Designing a nanobody against a class C sortase

The target is a class C sortase from Thomasclavelia ramosa, possibly a single domain of it.

Target sequence: MKKMRILKFLKKDILIFITGLALVSYPVISNYIESIEQADQIDTYNNSVSELSRANKQLMLNEAHEWNDNLYSKEKGLPEDSGLEYENVLDLGNGVIGTVEIPKIKVNMPVYHGTDSDVLNVGAGHIEDSSLPVGGNNTHTVLTGHRGLPSSKLFTRLDELKKGDLFFIKVLDETLAYKINKIEVVLPDKVSYSIIDNQDLATL

Starting nanobody (each chain numbered sequentially): QVQLVESGGGLVQAGGSLRLSCAASGFTYIIIVMAWYRQAPGKEREWVAAINVRSGKTKYADSVKGRFTISRDNAKNTVYLQMNSLKPEDTAVYYCYVLSSDEYWGQGTQVTVSA

Structure prediction before any mutation:
Amino acid sequence: MKKMRILKFLKKDILIFITGLALVSYPVISNYIESIEQADQIDTYNNSVSELSRANKQLMLNEAHEWNDNLYSKEKGLPEDSGLEYENVLDLGNGVIGTVEIPKIKVNMPVYHGTDSDVLNVGAGHIEDSSLPVGGNNTHTVLTGHRGLPSSKLFTRLDELKKGDLFFIKVLDETLAYKINKIEVVLPDKVSYSIIDNQDLATL
Amino acid sequence: QVQLVESGGGLVQAGGSLRLSCAASGFTYIIIVMAWYRQAPGKEREWVAAINVRSGKTKYADSVKGRFTISRDNAKNTVYLQMNSLKPEDTAVYYCYVLSSDEYWGQGTQVTVSA
């Protein structure tokens, strides 16, 4: 009788402790699992790129530059042609168009077409009205992502960045390096997609 | 090596015509837009006419609409500007413009329209 009551209280106390430990441990374990999934997506992307011929890679880059040129032509009021479908440009079949790396805050994640919630839960999204991240003057690439979720670290550490810090965007075999020159807190409807002449810009 | 070779400029009387040419070569990426800009002495460079290479769509500045015609020879990668009913106000240096991943400008050709 006494031993059974003590064992019941011990089991209840152990259950409460285990539940509390699970709640405290959840963000750490979830962030670890997320980092593995992001690395797997990046490995899958890199493998897909390695299977492409040089000619096919150049064709994909040409289409991305054509997309960006049509976007710039539209902004300048020049005649434009909308013959390309956004989802088909830089398409390797899984929606990933490249990777973004911010070494200072240990960000390395896939970049996807578009900004649907499914995308932003697992990586960075490319805003369709902005330049594709293949570089060149008269481009402005805009990527977006969650600052963070209880289960993922995504862009939680963006506020640790300063002017002069580097981030990198890789598309196919090419890596672009960007140096941070401005950090702002803005309302979502105040984000600028504007292309500045003679500049190669990226916004996170 | 990218090259833009402009030709066809010169002196003409008001009401006359000129045809400018710009031959483009050495581009790695496809050419999306070819256009003409002009700059009169003491003024800013202004857009005159443009053509989209894929669709053939054209646009003109209001000041030249109905008088100037932009066209392109796909086989030669060459853009033309047929300038008719020329006015003294059309006197400027005319620049060829190409959009192909970046912007490219010709050296310019002088057009002078005398009264």

All structures and binding effects described here come from computation, not from measurement.

1. Problem: What does V33T, in the binder's CDR1, do to the starting design? Solution: Predicted binding is reduced. V33 only grazes target S73, L78 and P79, whereas threonine hydrogen-bonds to S73 and packs against L78. However, binder Y97 loses its own contact with L78, which may outweigh the new bond. The starting design remains the current lead.

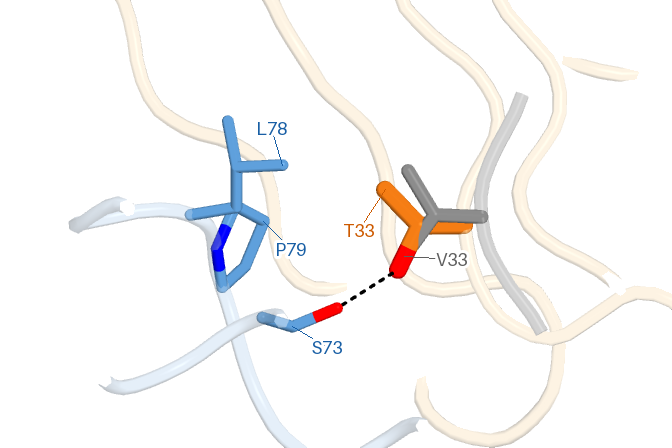
V33T beside target S73, L78 and P79, with the old side chain gray, the new one orange and target residues blue. The close-ups each come from a single predicted structure, whose polar contacts are dashed; the discussion ignores those that don't recur across predictions.

2. Problem: How does a candidate with A50W in CDR2 fare? Solution: It ranks far worse. Binder A50 rests against target P79, and with tryptophan there the complex cannot be modelled reliably. A likely reason is that the large ring does not fit where a methyl group did.

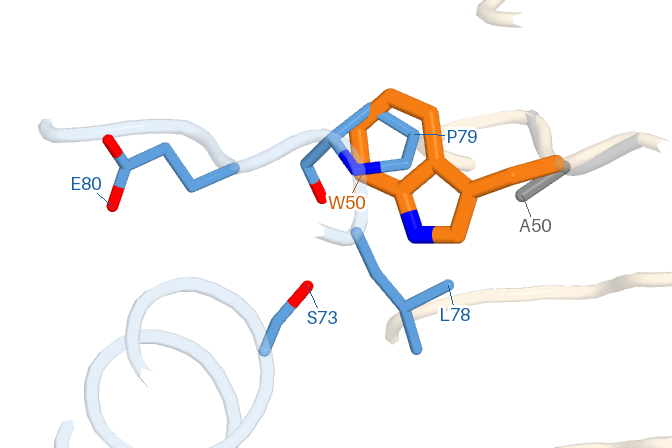
A50W laid onto the earlier design's pose, near target S73, L78, P79 and E80.

3. Problem: What follows from I51W/N52S/L99K, spanning CDR2 and CDR3? Solution: The modelled interaction gets much weaker. In the current lead, binder I51 brushes target P79, binder N52 packs against that proline and hydrogen-bonds to its backbone, and binder L99 lies on target D69, Y72 and S73. The candidate has no dependable binding mode, and the edits' effects cannot be separated.

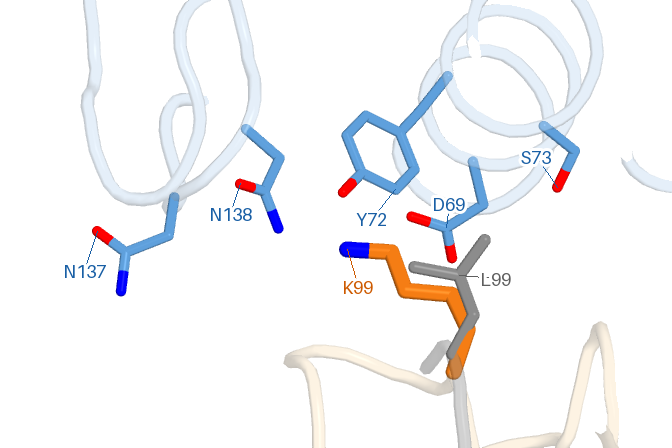
L99K with target D69, Y72, S73, N137 and N138.

4. Problem: S55Y places an aromatic ring in CDR2. How does the complex respond? Solution: The edit is predicted to destabilize it. Tyrosine keeps serine's contact with target D81, adds S82 and hydrogen-bonds to the G83 backbone. Binder N52, though, loses its hydrogen bond to the target P79 backbone, so the ring may gain its contacts by unsettling the loop's fit.

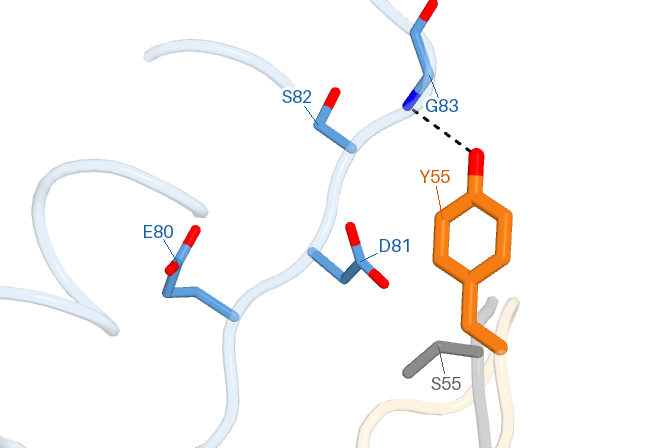
S55Y near target E80, D81, S82 and G83.

5. Problem: What is the effect of S100N in CDR3? Solution: Predicted binding is improved, and this candidate becomes the current lead. Serine and asparagine both hardly reach target D69, which suggests an indirect effect. Binder Y29 gains packing and a hydrogen bond with D69, and binder V33 settles against target L78. These gains apparently outweigh the hydrogen bonds lost from binder S101 to target H65 and from binder E103 to target Y72.

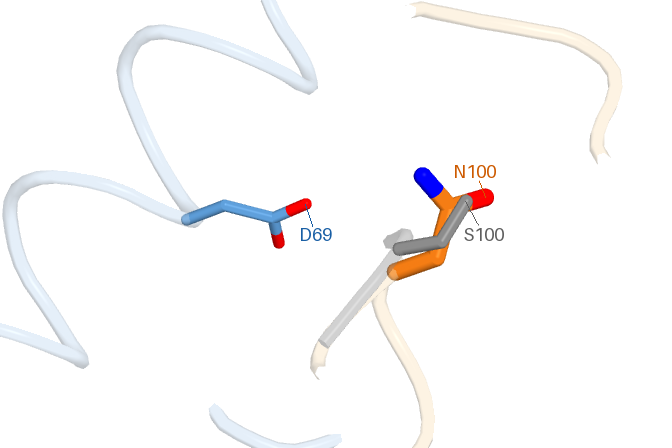
S100N next to target D69.

6. Problem: Where does I51L/S101F/E103M, in CDR2 and CDR3, rank against the current lead? Solution: It ranks far worse, with no trustworthy placement on the target. Binder I51 has little contact to lose, but the S101 backbone hydrogen-bonds to target D69 and N138, and binder E103 packs against target Y72 and forms a salt bridge with K76. Methionine cannot keep that bridge and phenylalanine may crowd the loop, although neither is tested alone.

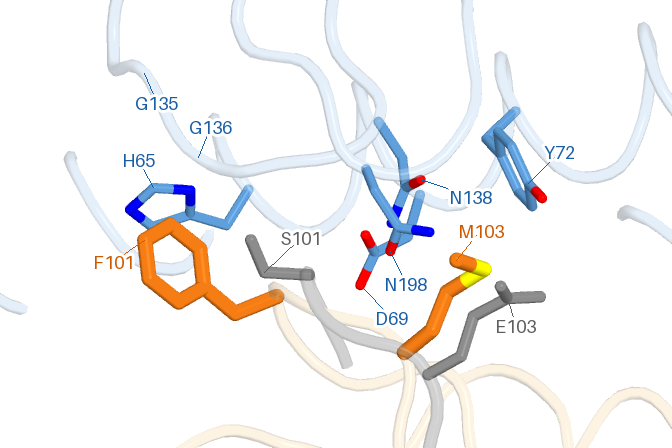
S101F/E103M among target residues including H65, D69, Y72 and N138.

7. Problem: What does T28I/I30D/E103V do across CDR1 and CDR3? Solution: It is predicted to destabilize the complex greatly. Binder position 28 stays peripheral, while D30 trades isoleucine's packing on target E66 for packing and hydrogen bonds with N62. Binder V103 gives up the salt bridge to target K76 and scarcely reaches Y72. Binder Y29 also lets go of target D69, and binder S101 loses its bond to target N138. The new bonds apparently cannot repay these combined losses.

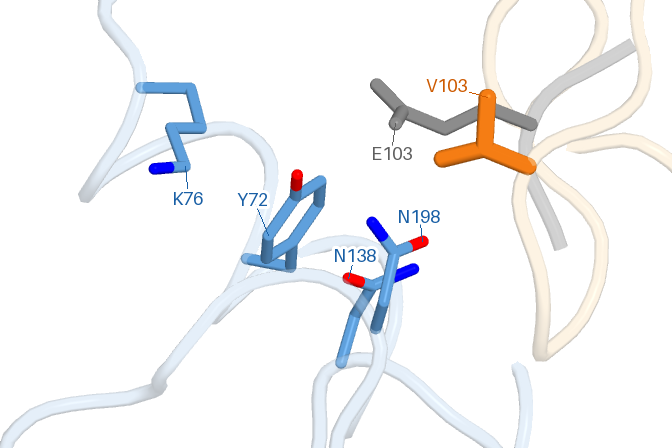
E103V with target Y72, K76, N138 and N198.

8. Problem: How does Y29F/I32L/S101G, also in CDR1 and CDR3, compare? Solution: Predicted binding is essentially unchanged, so the current lead stays. Binder F29 keeps the ring's packing on target N62, H65, E66 and D69 but loses the hydrogen bond to D69. Binder L32 extends its contact from target E66 to D69 and N70, perhaps compensating. Binder G101 retains the bonds to target D69 and N138, which use its backbone and need no side chain.

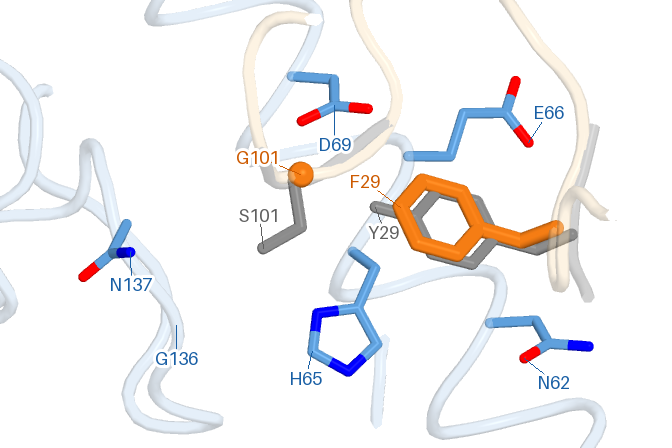
Y29F/S101G near target N62, H65, E66, D69, G136 and N137.

9. Problem: N100A swaps an amide side chain for a methyl group in CDR3. What happens? Solution: The modelled interaction gets weaker. Either residue only skims target D69, but binder Y29 loses its hydrogen bond to D69 and its packing on target D69 and N62. Binder E103 regains a hydrogen bond to target Y72, evidently too little to compensate. Position 100 again seems to act through other residues.

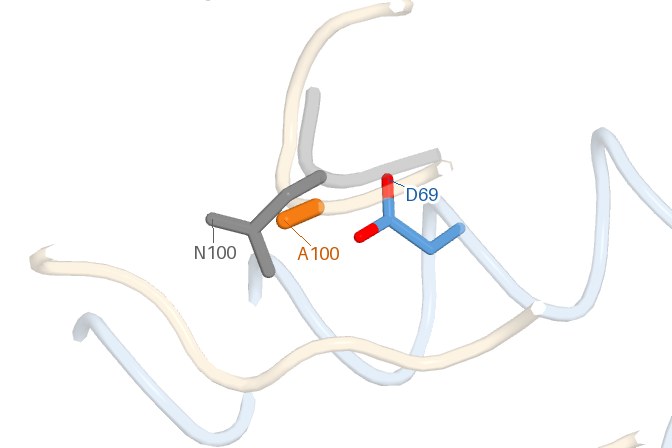
N100A beside target D69.

10. Problem: What does the CDR1 edit Y29F do by itself? Solution: It reduces predicted binding. Without the hydroxyl, the hydrogen bond to target D69 disappears, and the ring keeps N62 and H65 but leaves E66 and D69. Target E66 also loses packing from binder I30, while gaining it from binder R54. Comparison with candidate 8 suggests that I32L and S101G together offset this cost.

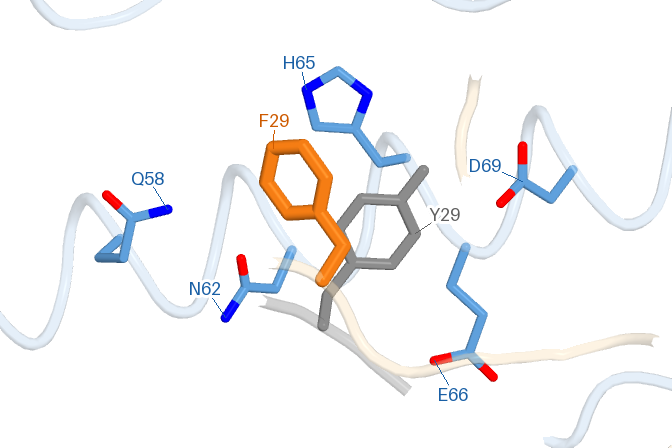
Y29F with target Q58, N62, H65, E66 and D69.

11. Problem: T28V/R54Y/D102S edits every CDR. How does it rank? Solution: It ranks far worse and yields no reliable complex. Binder T28 is only just in reach of target N62, but binder R54 forms a salt bridge with target E66, and binder D102 hydrogen-bonds to target N137. Removing these charged side chains is a plausible cause, though no single edit can be blamed.

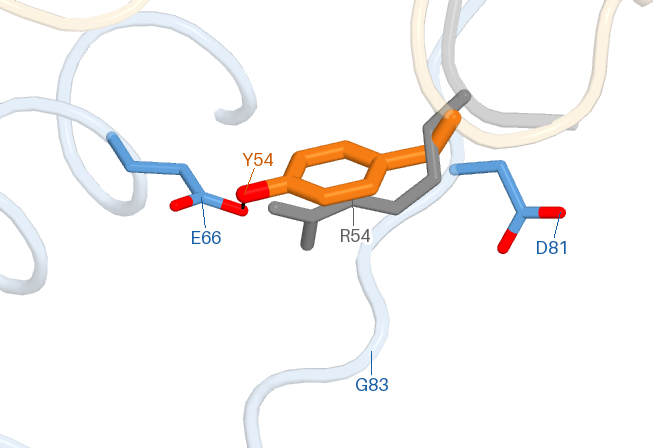
R54Y near target E66, D81 and G83.

12. Problem: What does V33T do in CDR1 now that the binder carries N100? Solution: Predicted binding stays about the same, and the edit is not kept. Threonine preserves valine's packing on target L78 and again hydrogen-bonds to S73. This time binder Y97 loses no contact, which may explain the difference from candidate 1. In neither setting does the extra bond bring a net gain.

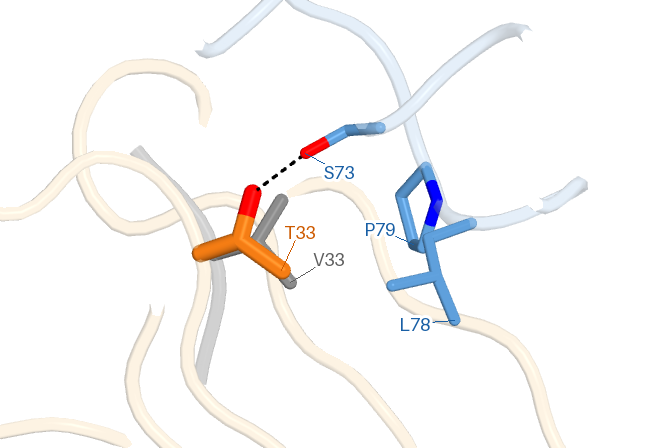
V33T alongside target S73, L78 and P79.

13. Problem: How does the complex respond to Y29D in CDR1? Solution: The edit is predicted to destabilize it severely, leaving no credible pose. Binder Y29 lies along target N62, H65, E66 and D69 and hydrogen-bonds to D69. Aspartate removes the broad ring and would bring a negative charge toward acidic residues, and both changes probably hurt.

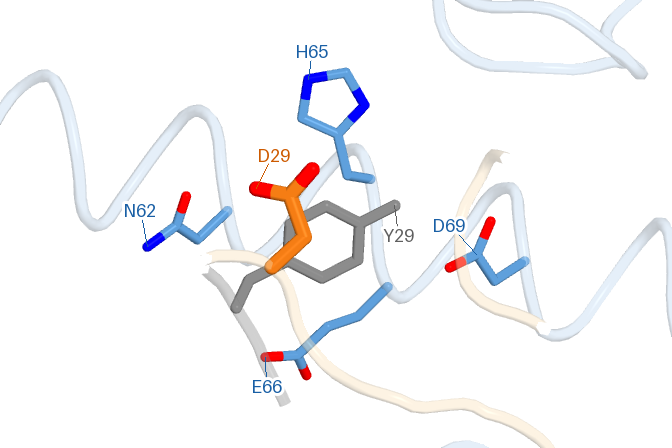
Y29D laid onto the earlier design's pose, near target N62, H65, E66 and D69.

14. Problem: N52L makes a polar CDR2 position hydrophobic. What is the result? Solution: Predicted binding is sharply reduced. Leucine keeps asparagine's contact with target P79 and adds E80 and D81, but these acidic residues are likely poor partners for a hydrocarbon side chain. The change also reaches CDR1: binder Y29 leaves target D69 for a hydrogen bond to H65, and binder I30 comes off target E66.

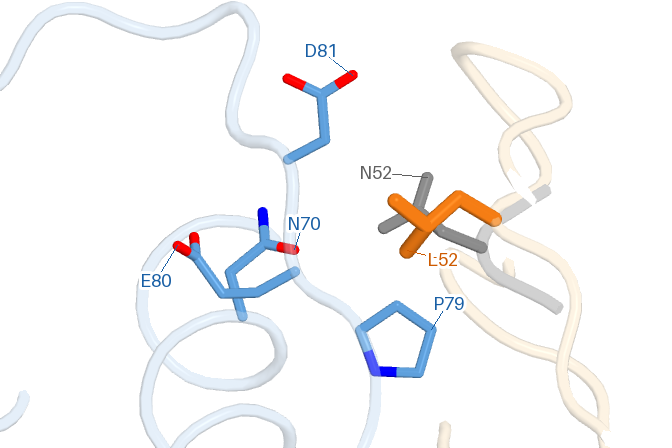
N52L with target N70, P79, E80 and D81.

15. Problem: What comes of L99T in CDR3? Solution: The modelled interaction gets far weaker, and the binder can no longer be placed with confidence. Binder L99 packs against D69 and Y72 on the target helix. The shorter, more polar threonine probably cannot fill that space.

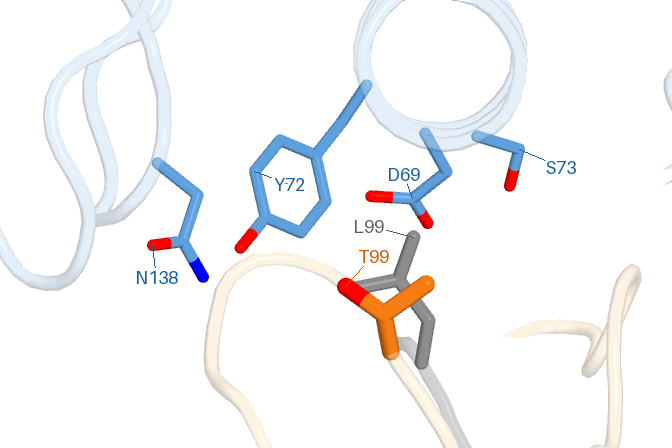
L99T near target D69, Y72, S73 and N138.

16. Problem: How does T28Q/V33Y/N52K, in CDR1 and CDR2, fare? Solution: This candidate ranks far worse. In the current lead, binder T28 is marginal, while V33 and N52 sit against target L78 and P79, respectively. Larger side chains may crowd this target loop, but no dependable structure emerges to show it, and the edits are not isolated.

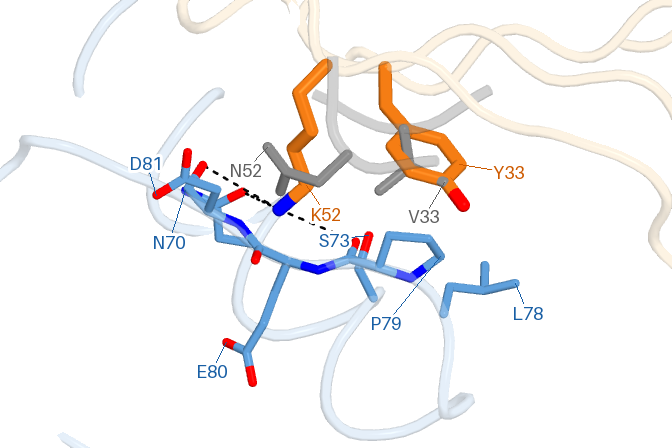
V33Y/N52K with target N70, S73, L78, P79, E80 and D81.

17. Problem: I32V/N100A/S101G shortens side chains in CDR1 and CDR3. What is the effect? Solution: It is predicted to stabilize the complex, and the candidate becomes the current lead. Binder V32 packs on target D69 as well as E66, binder A100 still hardly meets D69, and binder G101 keeps the backbone bond to D69 but not to target N138. Binder N52 gains a hydrogen bond to target N70, while binder Y29 and V33 lose their hold on target D69 and L78, respectively. Since N100A alone ranks worse, the benefit appears to depend on I32V, S101G or both, perhaps through a closer fit to the helix.

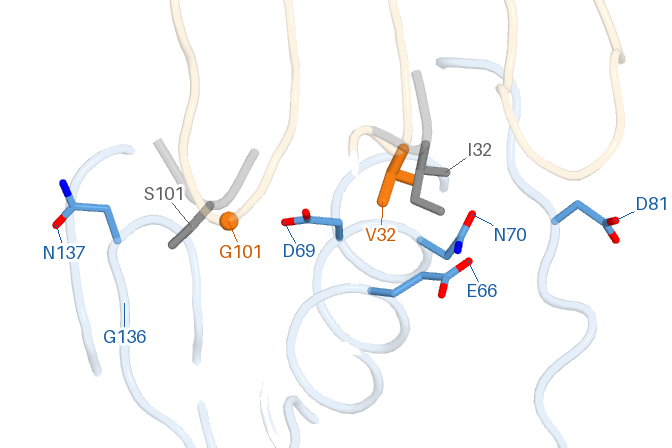
I32V/S101G near target E66, D69, N70, D81, G136 and N137.

Candidate 17 is the best design overall. It differs from the starting nanobody by I32V/S100A/S101G, ranks far better than that design and has a confidently predicted interface.

Final sequence: QVQLVESGGGLVQAGGSLRLSCAASGFTYIIVVMAWYRQAPGKEREWVAAINVRSGKTKYADSVKGRFTISRDNAKNTVYLQMNSLKPEDTAVYYCYVLAGDEYWGQGTQVTVSA

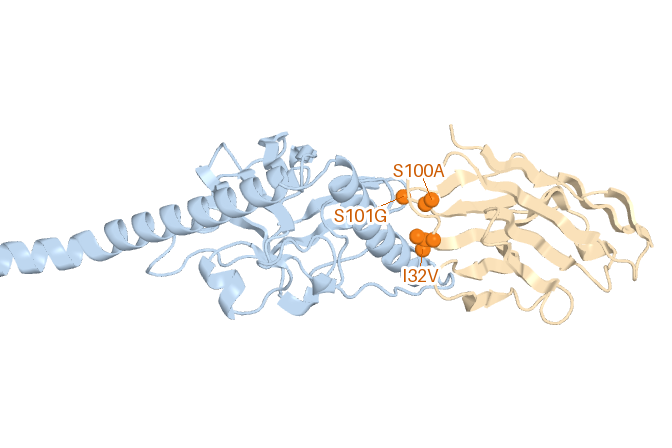
The whole final complex, with the target pale blue, the binder pale orange and the changes I32V/S100A/S101G as orange spheres.

Along the target helix, the predictions favor aromatic and aliphatic packing flanked by complementary charges. Binder Y29 meets target H65, binder I30 and V32 cover target E66, and binder L99 lies on target D69 and Y72. Single edits support tyrosine at 29 and leucine at 99 most directly. Binder R54 and E103 pair with target E66 and K76, and binder D102 hydrogen-bonds to target N137 and N138, although these positions are tested only in combinations.

At the target loop from G77 to D81, the predictions favor a small binder residue at 50 and the polar asparagine at 52, with serine preferred to tyrosine at 55. Binder W47, K59 and Y97, all unedited, pack around target L78.

Small side chains at binder positions 32, 100 and 101 are favored as a set. The changes to avoid are added bulk against the target loop, an acid at 29, leucine at 52, a short polar residue at 99 and, probably, loss of the salt bridges. A new hydrogen bond or contact does not by itself improve predicted binding, so each edit has to be judged across the whole interface.